The starting design was a 126-residue nanobody (VHH) that set all three of its binding loops, or CDRs, against a CAP-Gly domain-containing protein from Protostomia. All structures and changes in binding described here were computed, and none was checked by experiment.

Target sequence: MSGQGSKAGTLKYRGTTEFAPGDWCGVELDEPVGKNDGSVEGVRYFKCEPKFGLFAPAHKLSKSPSSRRPSTMSDPPAAWICP

Starting nanobody: EVQLVESGGGLVQPGGSLRLSCAASGRTSGIYLMAWFRQAPGQEREFVAGISWSRRRILYADSVRGRFTNSRDNSKNTLYLQMNSLRAEDTAVYYCAADDEASNSDDYTPDDFEYWGQGTLVTVSS

The two are predicted to dock like this:
Amino acid sequence: MSGQGSKAGTLKYRGTTEFAPGDWCGVELDEPVGKNDGSVEGVRYFKCEPKFGLFAPAHKLSKSPSSRRPSTMSDPPAAWICP
Amino acid sequence: EVQLVESGGGLVQPGGSLRLSCAASGRTSGIYLMAWFRQAPGQEREFVAGISWSRRRILYADSVRGRFTNSRDNSKNTLYLQMNSLRAEDTAVYYCAADDEASNSDDYTPDDFEYWGQGTLVTVSS
Repeated sequence: MSGQGSKAGTLKYRGTTEFAPGDWCGVELDEPVGKNDGSVEGVRYFKCEPKFGLFAPAHKLSKSPSSRRPSTMSDPPAAWICP
Repeated sequence: EVQLVESGGGLVQPGGSLRLSCAASGRTSGIYLMAWFRQAPGQEREFVAGISWSRRRILYADSVRGRFTNSRDNSKNTLYLQMNSLRAEDTAVYYCAADDEASNSDDYTPDDFEYWGQGTLVTVSS
């Protein structure tokens, strides 16, 4: 992370990737401050509009306070924050 | 935490060659992008070259394309910059930078990188 402000969005992917080792999270951000469209180096993990996608190591993501109250347990997490 | 340590800087004549190294240590498994930046006195830090973990994305500033070769050895967590046909305008402190966000971008600024080395001085002079 560059360390500039919080970036919030919805978790769309969790797991291993082809672009780097480790445990990765793909997030569709609420604002166009991301770095991809859900794909990296030609491999698609999820789909979103350009600049709304972000991949970061899983250990850097956290649930926002608003995600503490999802509507039901079956709903996807409402928000995730990269530090 | 990731630490970056550059080495290989020095004094070289115009037309000469120099190879820089940057050793990464710490939590390196999440590092996607590594890059070289440089800064001459009175100038802003400028992008020189970048390379993704997969090495399928290798980028160069126009001013160094064809003269510099950026590479990385993931088994040693080390980034290299081979600088050939050096010119006086290549004189600068060269910085290693790294970041853990995966990107398809072709343009990078210092704000795109979380981790930085202390720099190594390259002087190109007669």

Numbering is sequential along each chain rather than by an antibody scheme. In CDR3, Ala102 lay against the target's Phe19 and Val40, while Asp99 and Glu101 formed salt bridges with target Lys35, and Asp100 and Glu114 with target Lys60. Tyr32 in CDR1 joined Ser52, Ser54, Arg56 and Arg57 in CDR2 around target Glu41. Each variant was made from the best design so far, the incumbent.

## Variant 1: Asp111Ser

Asp111, in CDR3, had no stable contact with the target. Swapping it for serine left predicted binding about the same. Serine found no partner either, so the charge here appeared dispensable. The starting design remained the incumbent.

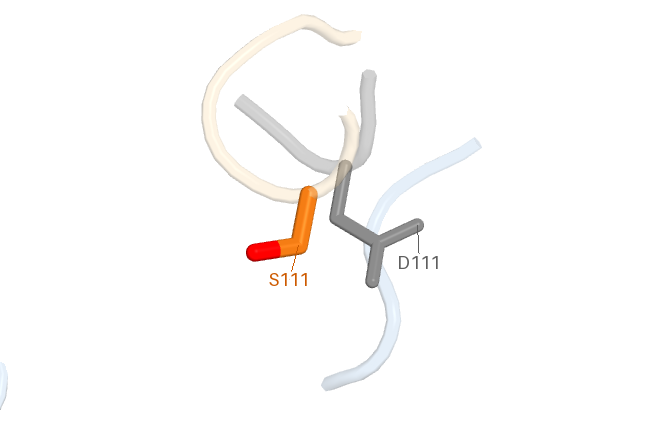
Asp111Ser, with the old side chain in gray and the new in orange; target residues, blue in close-ups, are too distant to appear here. The close-ups each come from a single predicted structure, whose polar contacts are dashed; the text follows the consensus of the predictions, so the two can differ.

## Variant 2: Gly30Ala and Arg56Lys

Gly30 in CDR1 only grazed target Trp24 and Pro57, while Arg56 formed a salt bridge with target Glu41. The calculation had no real preference, and the swaps were dropped. Alanine rested against Pro57, but lysine hardly reached Glu41. A small gain may have offset a small loss, or neither may have mattered.

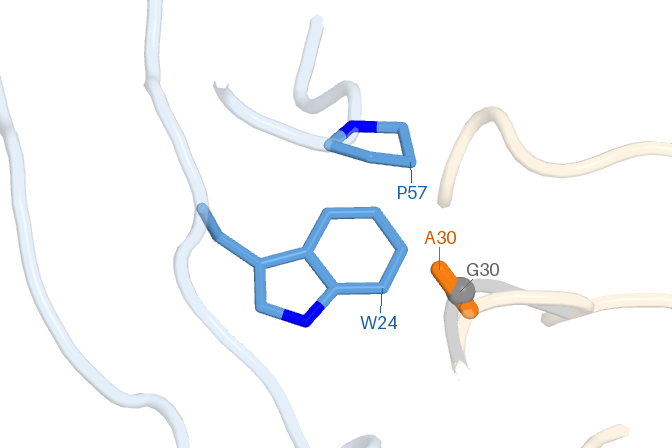
Gly30Ala beside target Trp24 and Pro57.

## Variant 3: Arg27Gln, Tyr32Arg and Ser52Arg

Arg27 in CDR1 hydrogen-bonded to target His59. Tyr32 and Ser52 both hydrogen-bonded to target Glu41, and the tyrosine also lay against target Phe19. Predicted binding was far weaker, and the variant was discarded.

The nanobody could not be placed reliably, so its new contacts were unknown. Arginines near a glutamate may look attractive, but two long cations could have crowded a site already flanked by Arg56 and Arg57. No single swap could be blamed.

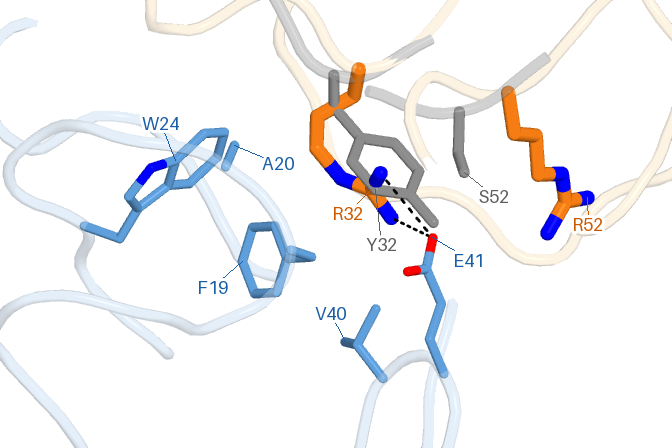
Tyr32Arg and Ser52Arg with target Phe19, Ala20, Trp24, Val40 and Glu41.

## Variant 4: Gly30Val, Arg56Ser and Ala102Ile

Gly30 skimmed target Trp24 and Pro57, and Arg56 paired with target Glu41. Ala102 sat against target Phe19 and Val40, its backbone hydrogen-bonded to target Asn36 and Phe55. This combination was strongly disfavored by the calculation and was not kept.

No dependable binding geometry emerged. Plausibly, branched isoleucine did not fit where the backbone approached the target so closely, although the removal of Arg56's charge or the added valine could also have been responsible.

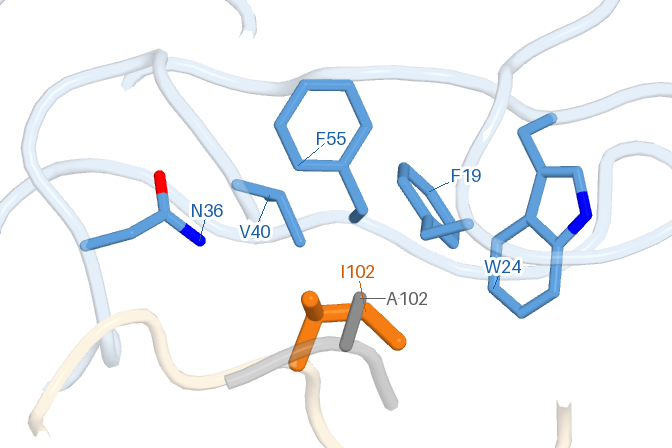
Ala102Ile among target Phe19, Trp24, Asn36, Val40 and Phe55.

## Variant 5: Gly30Pro

Gly30, with its glancing contacts to target Trp24 and Pro57, was now changed alone. Predicted affinity increased, and this variant became the incumbent. Proline settled against target Pro21, adding a nonpolar contact. Its ring also restricts the backbone, whereas glycine leaves it flexible, so the loop may have paid less to adopt its bound shape.

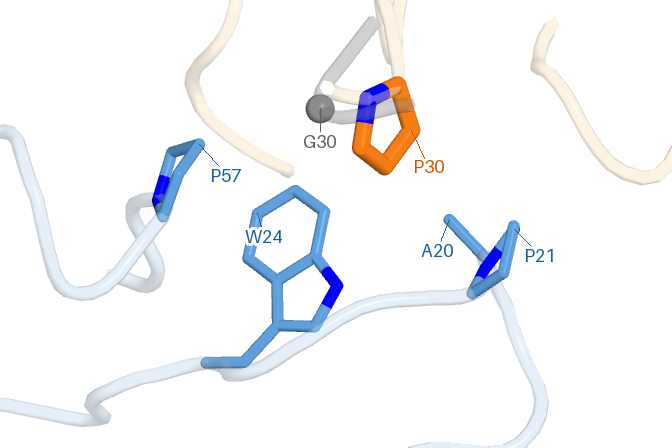
Gly30Pro with target Ala20, Pro21, Trp24 and Pro57.

## Variant 6: Trp53His, Arg57Ser and Ser103Gly

Trp53 in CDR2 covered target Ala20 and Pro21, Arg57 leaned on target Glu41, and Ser103 in CDR3 met target Lys35. Predicted affinity hardly moved, so the incumbent stood. His53 and Ser57 kept the same partners, which may explain the tolerance. Gly103 made only faint contacts, and the binder's Ala102 lost touch with target Val40.

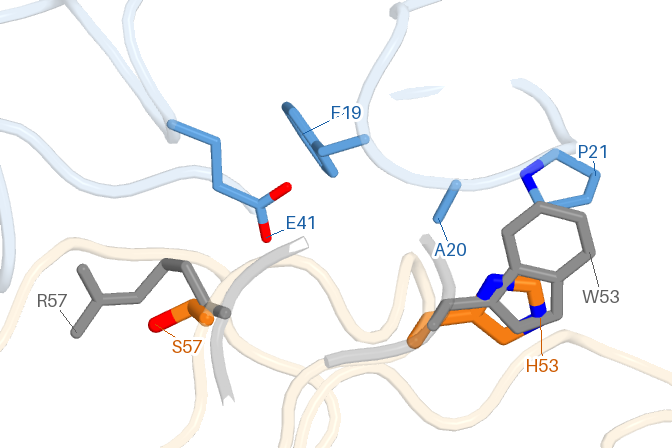
Trp53His and Arg57Ser with target Phe19, Ala20, Pro21 and Glu41.

## Variant 7: Thr28Ser

Thr28 in CDR1 had no lasting partner on the target. The serine variant was predicted to bind about equally well and was not retained. Serine also stayed clear of the target, suggesting that the missing methyl group had contributed little.

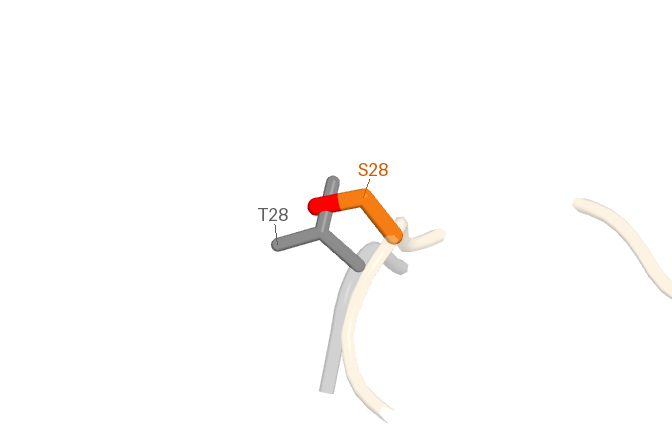
Thr28Ser, with no target residue near enough to be shown.

## Variant 8: Glu101Asn and Ser105Ala

In CDR3, Glu101 lay against target Lys35 and Leu54 and formed a salt bridge with the lysine, which Ser105 just brushed. Predicted binding was essentially unchanged, and neither swap was kept. Asn101 retained the Leu54 contact without the salt bridge, and Ala105 still brushed Lys35. A new contact between binder Asn104 and target Val40 may have compensated.

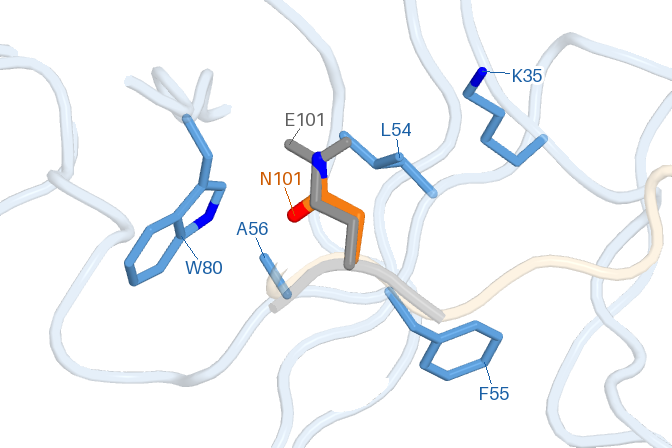
Glu101Asn with target Lys35, Leu54, Phe55, Ala56 and Trp80.

## Variant 9: Ser29Ala

In the incumbent, Ser29 of CDR1 hydrogen-bonded to target His59. The calculation neither favored nor disfavored alanine, so serine stayed. Alanine made no persistent contact. The lost bond was probably worth little, as often happens when water can take a partner's place.

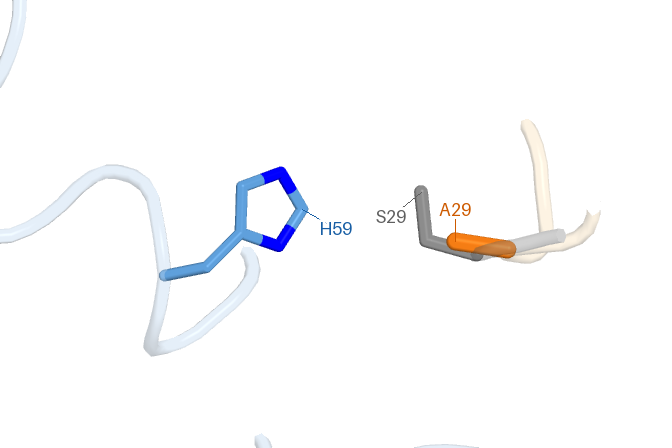
Ser29Ala beside target His59.

## Variant 10: Asp112Leu

Asp112 in CDR3 made only marginal contact with target Lys35. With leucine there, predicted affinity stayed level, and the incumbent was retained. Leu112 hydrogen-bonded to Lys35 through its backbone, which requires no particular side chain, and binder Asn104 gained contact with target Asn36. Extra contacts alone did not guarantee a predicted gain.

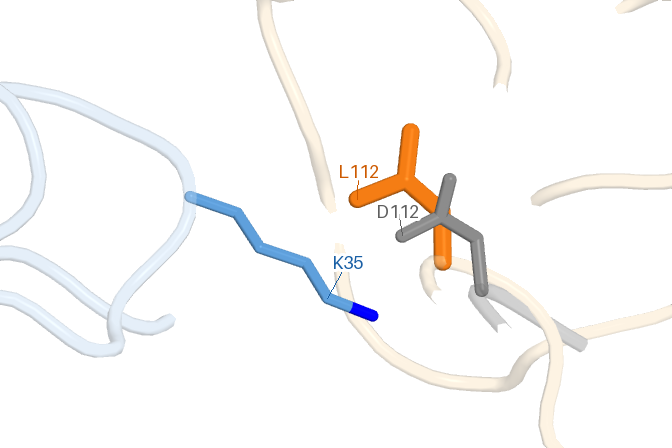
Asp112Leu beside target Lys35.

## Variant 11: Tyr32Val, Glu101Leu and Glu114Asp

Tyr32 touched target Phe19 and bonded to target Glu41. Glu101 and Glu114 formed salt bridges with target Lys35 and Lys60, respectively. The variant was predicted to bind far worse and was set aside.

Val32 met target Trp24 in place of both former partners. Leu101 lay against target Leu54 and Ala56, and Asp114 preserved its salt bridge. Because variant 8 had tolerated losing the charge at 101, the tyrosine swap was the leading suspect, though it was never tested alone.

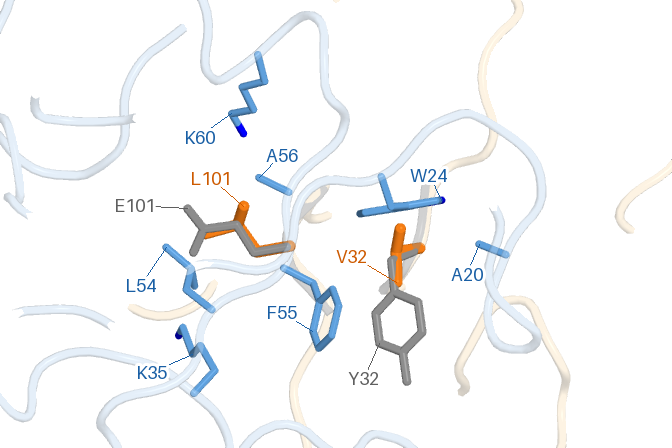
Glu101Leu and Tyr32Val with target residues including Trp24, Lys35, Leu54 and Ala56.

## Variant 12: Arg27Asn, Leu33Ile and Ser103Gly

Arg27 hydrogen-bonded to target His59, Leu33 in CDR1 had no stable target contact, and Ser103 rested on target Lys35. Predicted binding was stronger, and all three swaps entered the incumbent.

Neither Asn27 nor Ile33 engaged the target steadily, Gly103 touched it only lightly, and binder Ala102 again lost target Val40. However, binder Thr28 now bonded to His59, and binder Ser29 lay against target Pro57. CDR1 may have seated itself better, but the credit could not be assigned to one swap.

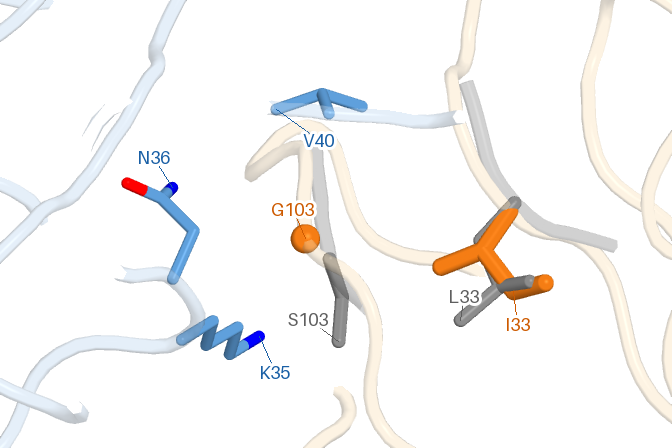
Ser103Gly and Leu33Ile with target Lys35, Asn36 and Val40.

## Variant 13: Asp111Ser

Asp111 still lacked a target partner when this swap recurred in the new incumbent. Once more, predicted affinity was about the same, and aspartate stayed. Serine remained unengaged, consistent with a position outside the interface.

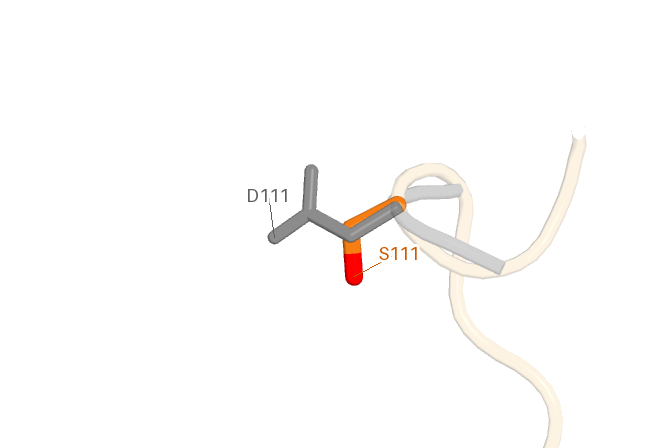
Asp111Ser, with no target residue within drawing range.

## Variant 14: Thr28Gln and Asp100Phe

Thr28 hydrogen-bonded to target His59. Asp100 lay against target Pro57 and Lys60 and formed a salt bridge with the latter. The calculation favored this pair, which was carried forward.

Gln28 rested against His59, and Phe100 against Pro57 and Lys60. The salt bridge disappeared, as did a hydrogen bond from binder Tyr115 to Lys60. A proline ring and a lysine's hydrocarbon stem offer nonpolar surface that may suit phenylalanine better than aspartate, although Gln28 could also have contributed.

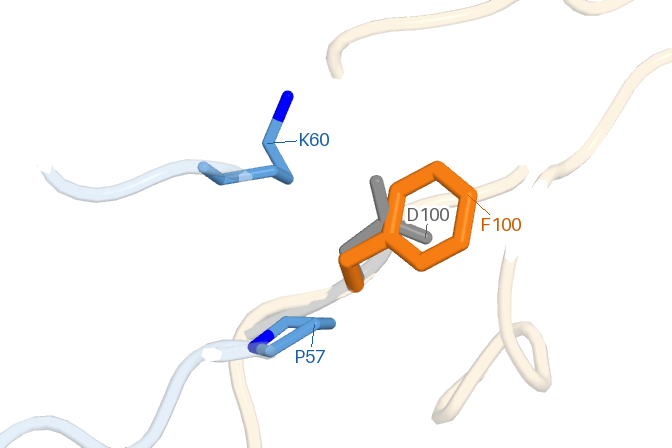
Asp100Phe with target Pro57 and Lys60.

## Variant 15: Trp53His and Phe100Trp

Trp53 covered target Ala20 and Pro21, and Phe100 covered target Pro57 and Lys60. Predicted affinity decreased, so the incumbent held. Both new residues kept those partners, and Trp100 also reached target Ala56 and Ile81. The contacts did not explain the loss. Since His53 had been tolerated in variant 6, an awkward fit of the larger ring at 100 seemed the likelier cause.

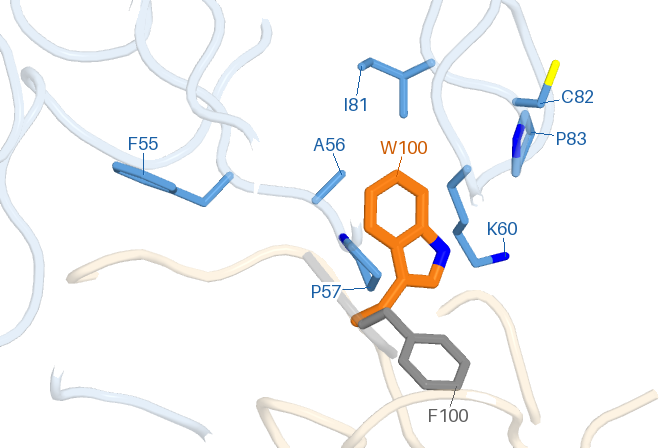
Phe100Trp with target residues including Ala56, Pro57, Lys60 and Ile81.

## Variant 16: Gln28Thr, Ile58Thr and Phe100Asp

Gln28 touched target His59, Phe100 lay on target Pro57 and Lys60, and Ile58 in CDR2 had no regular target contact. Predicted binding was weaker, and the swaps were rejected.

Asp100 recovered its salt bridge to Lys60, but neither threonine engaged the target, and binder Ser29 lost contact with Pro57. This reversal supported the value of the Gln28 and Phe100 pair, with the caveat that position 58 changed too.

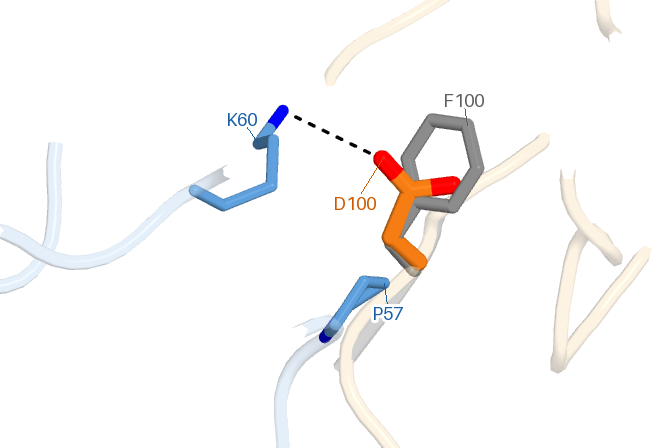
Phe100Asp with target Pro57 and Lys60.

## The resulting design and the target's preferences

The best design overall was variant 14, which was predicted to bind far better than the start. It carried Arg27Asn, Thr28Gln, Gly30Pro, Leu33Ile, Asp100Phe and Ser103Gly.

Final nanobody: EVQLVESGGGLVQPGGSLRLSCAASGNQSPIYIMAWFRQAPGQEREFVAGISWSRRRILYADSVRGRFTNSRDNSKNTLYLQMNSLRAEDTAVYYCAADFEAGNSDDYTPDDFEYWGQGTLVTVSS

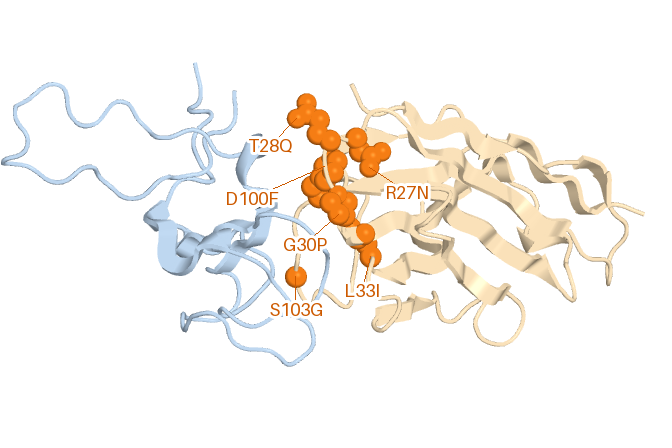
The whole final complex, with the target in pale blue, the binder in pale orange and side chains that differ from the start as orange spheres.

The predictions favored nonpolar rings against the target's prolines: Pro30 on target Pro21, the only gain traced to a single swap, and Phe100 on target Pro57 and Lys60, together with Gln28 on target His59. Asn27, Ile33 and Gly103 were favored as a group.

They also favored keeping the original core. This meant aromatic Tyr32 against target Phe19, with its hydroxyl, small polar Ser52 and Ser54, and cationic Arg56 around target Glu41. In CDR3, it meant a small Ala102, backbone hydrogen bonds from that residue and Asn104, and acidic residues at 99 and 114 facing target Lys35 and Lys60.

The swaps tried at binder positions 29, 111 and 112 made little predicted difference. The calculation disfavored combinations that replaced Tyr32, put arginine at 52 or isoleucine at 102, or exchanged Phe100 for tryptophan or aspartate. These are the changes to avoid, bearing in mind that each was seen only alongside other swaps.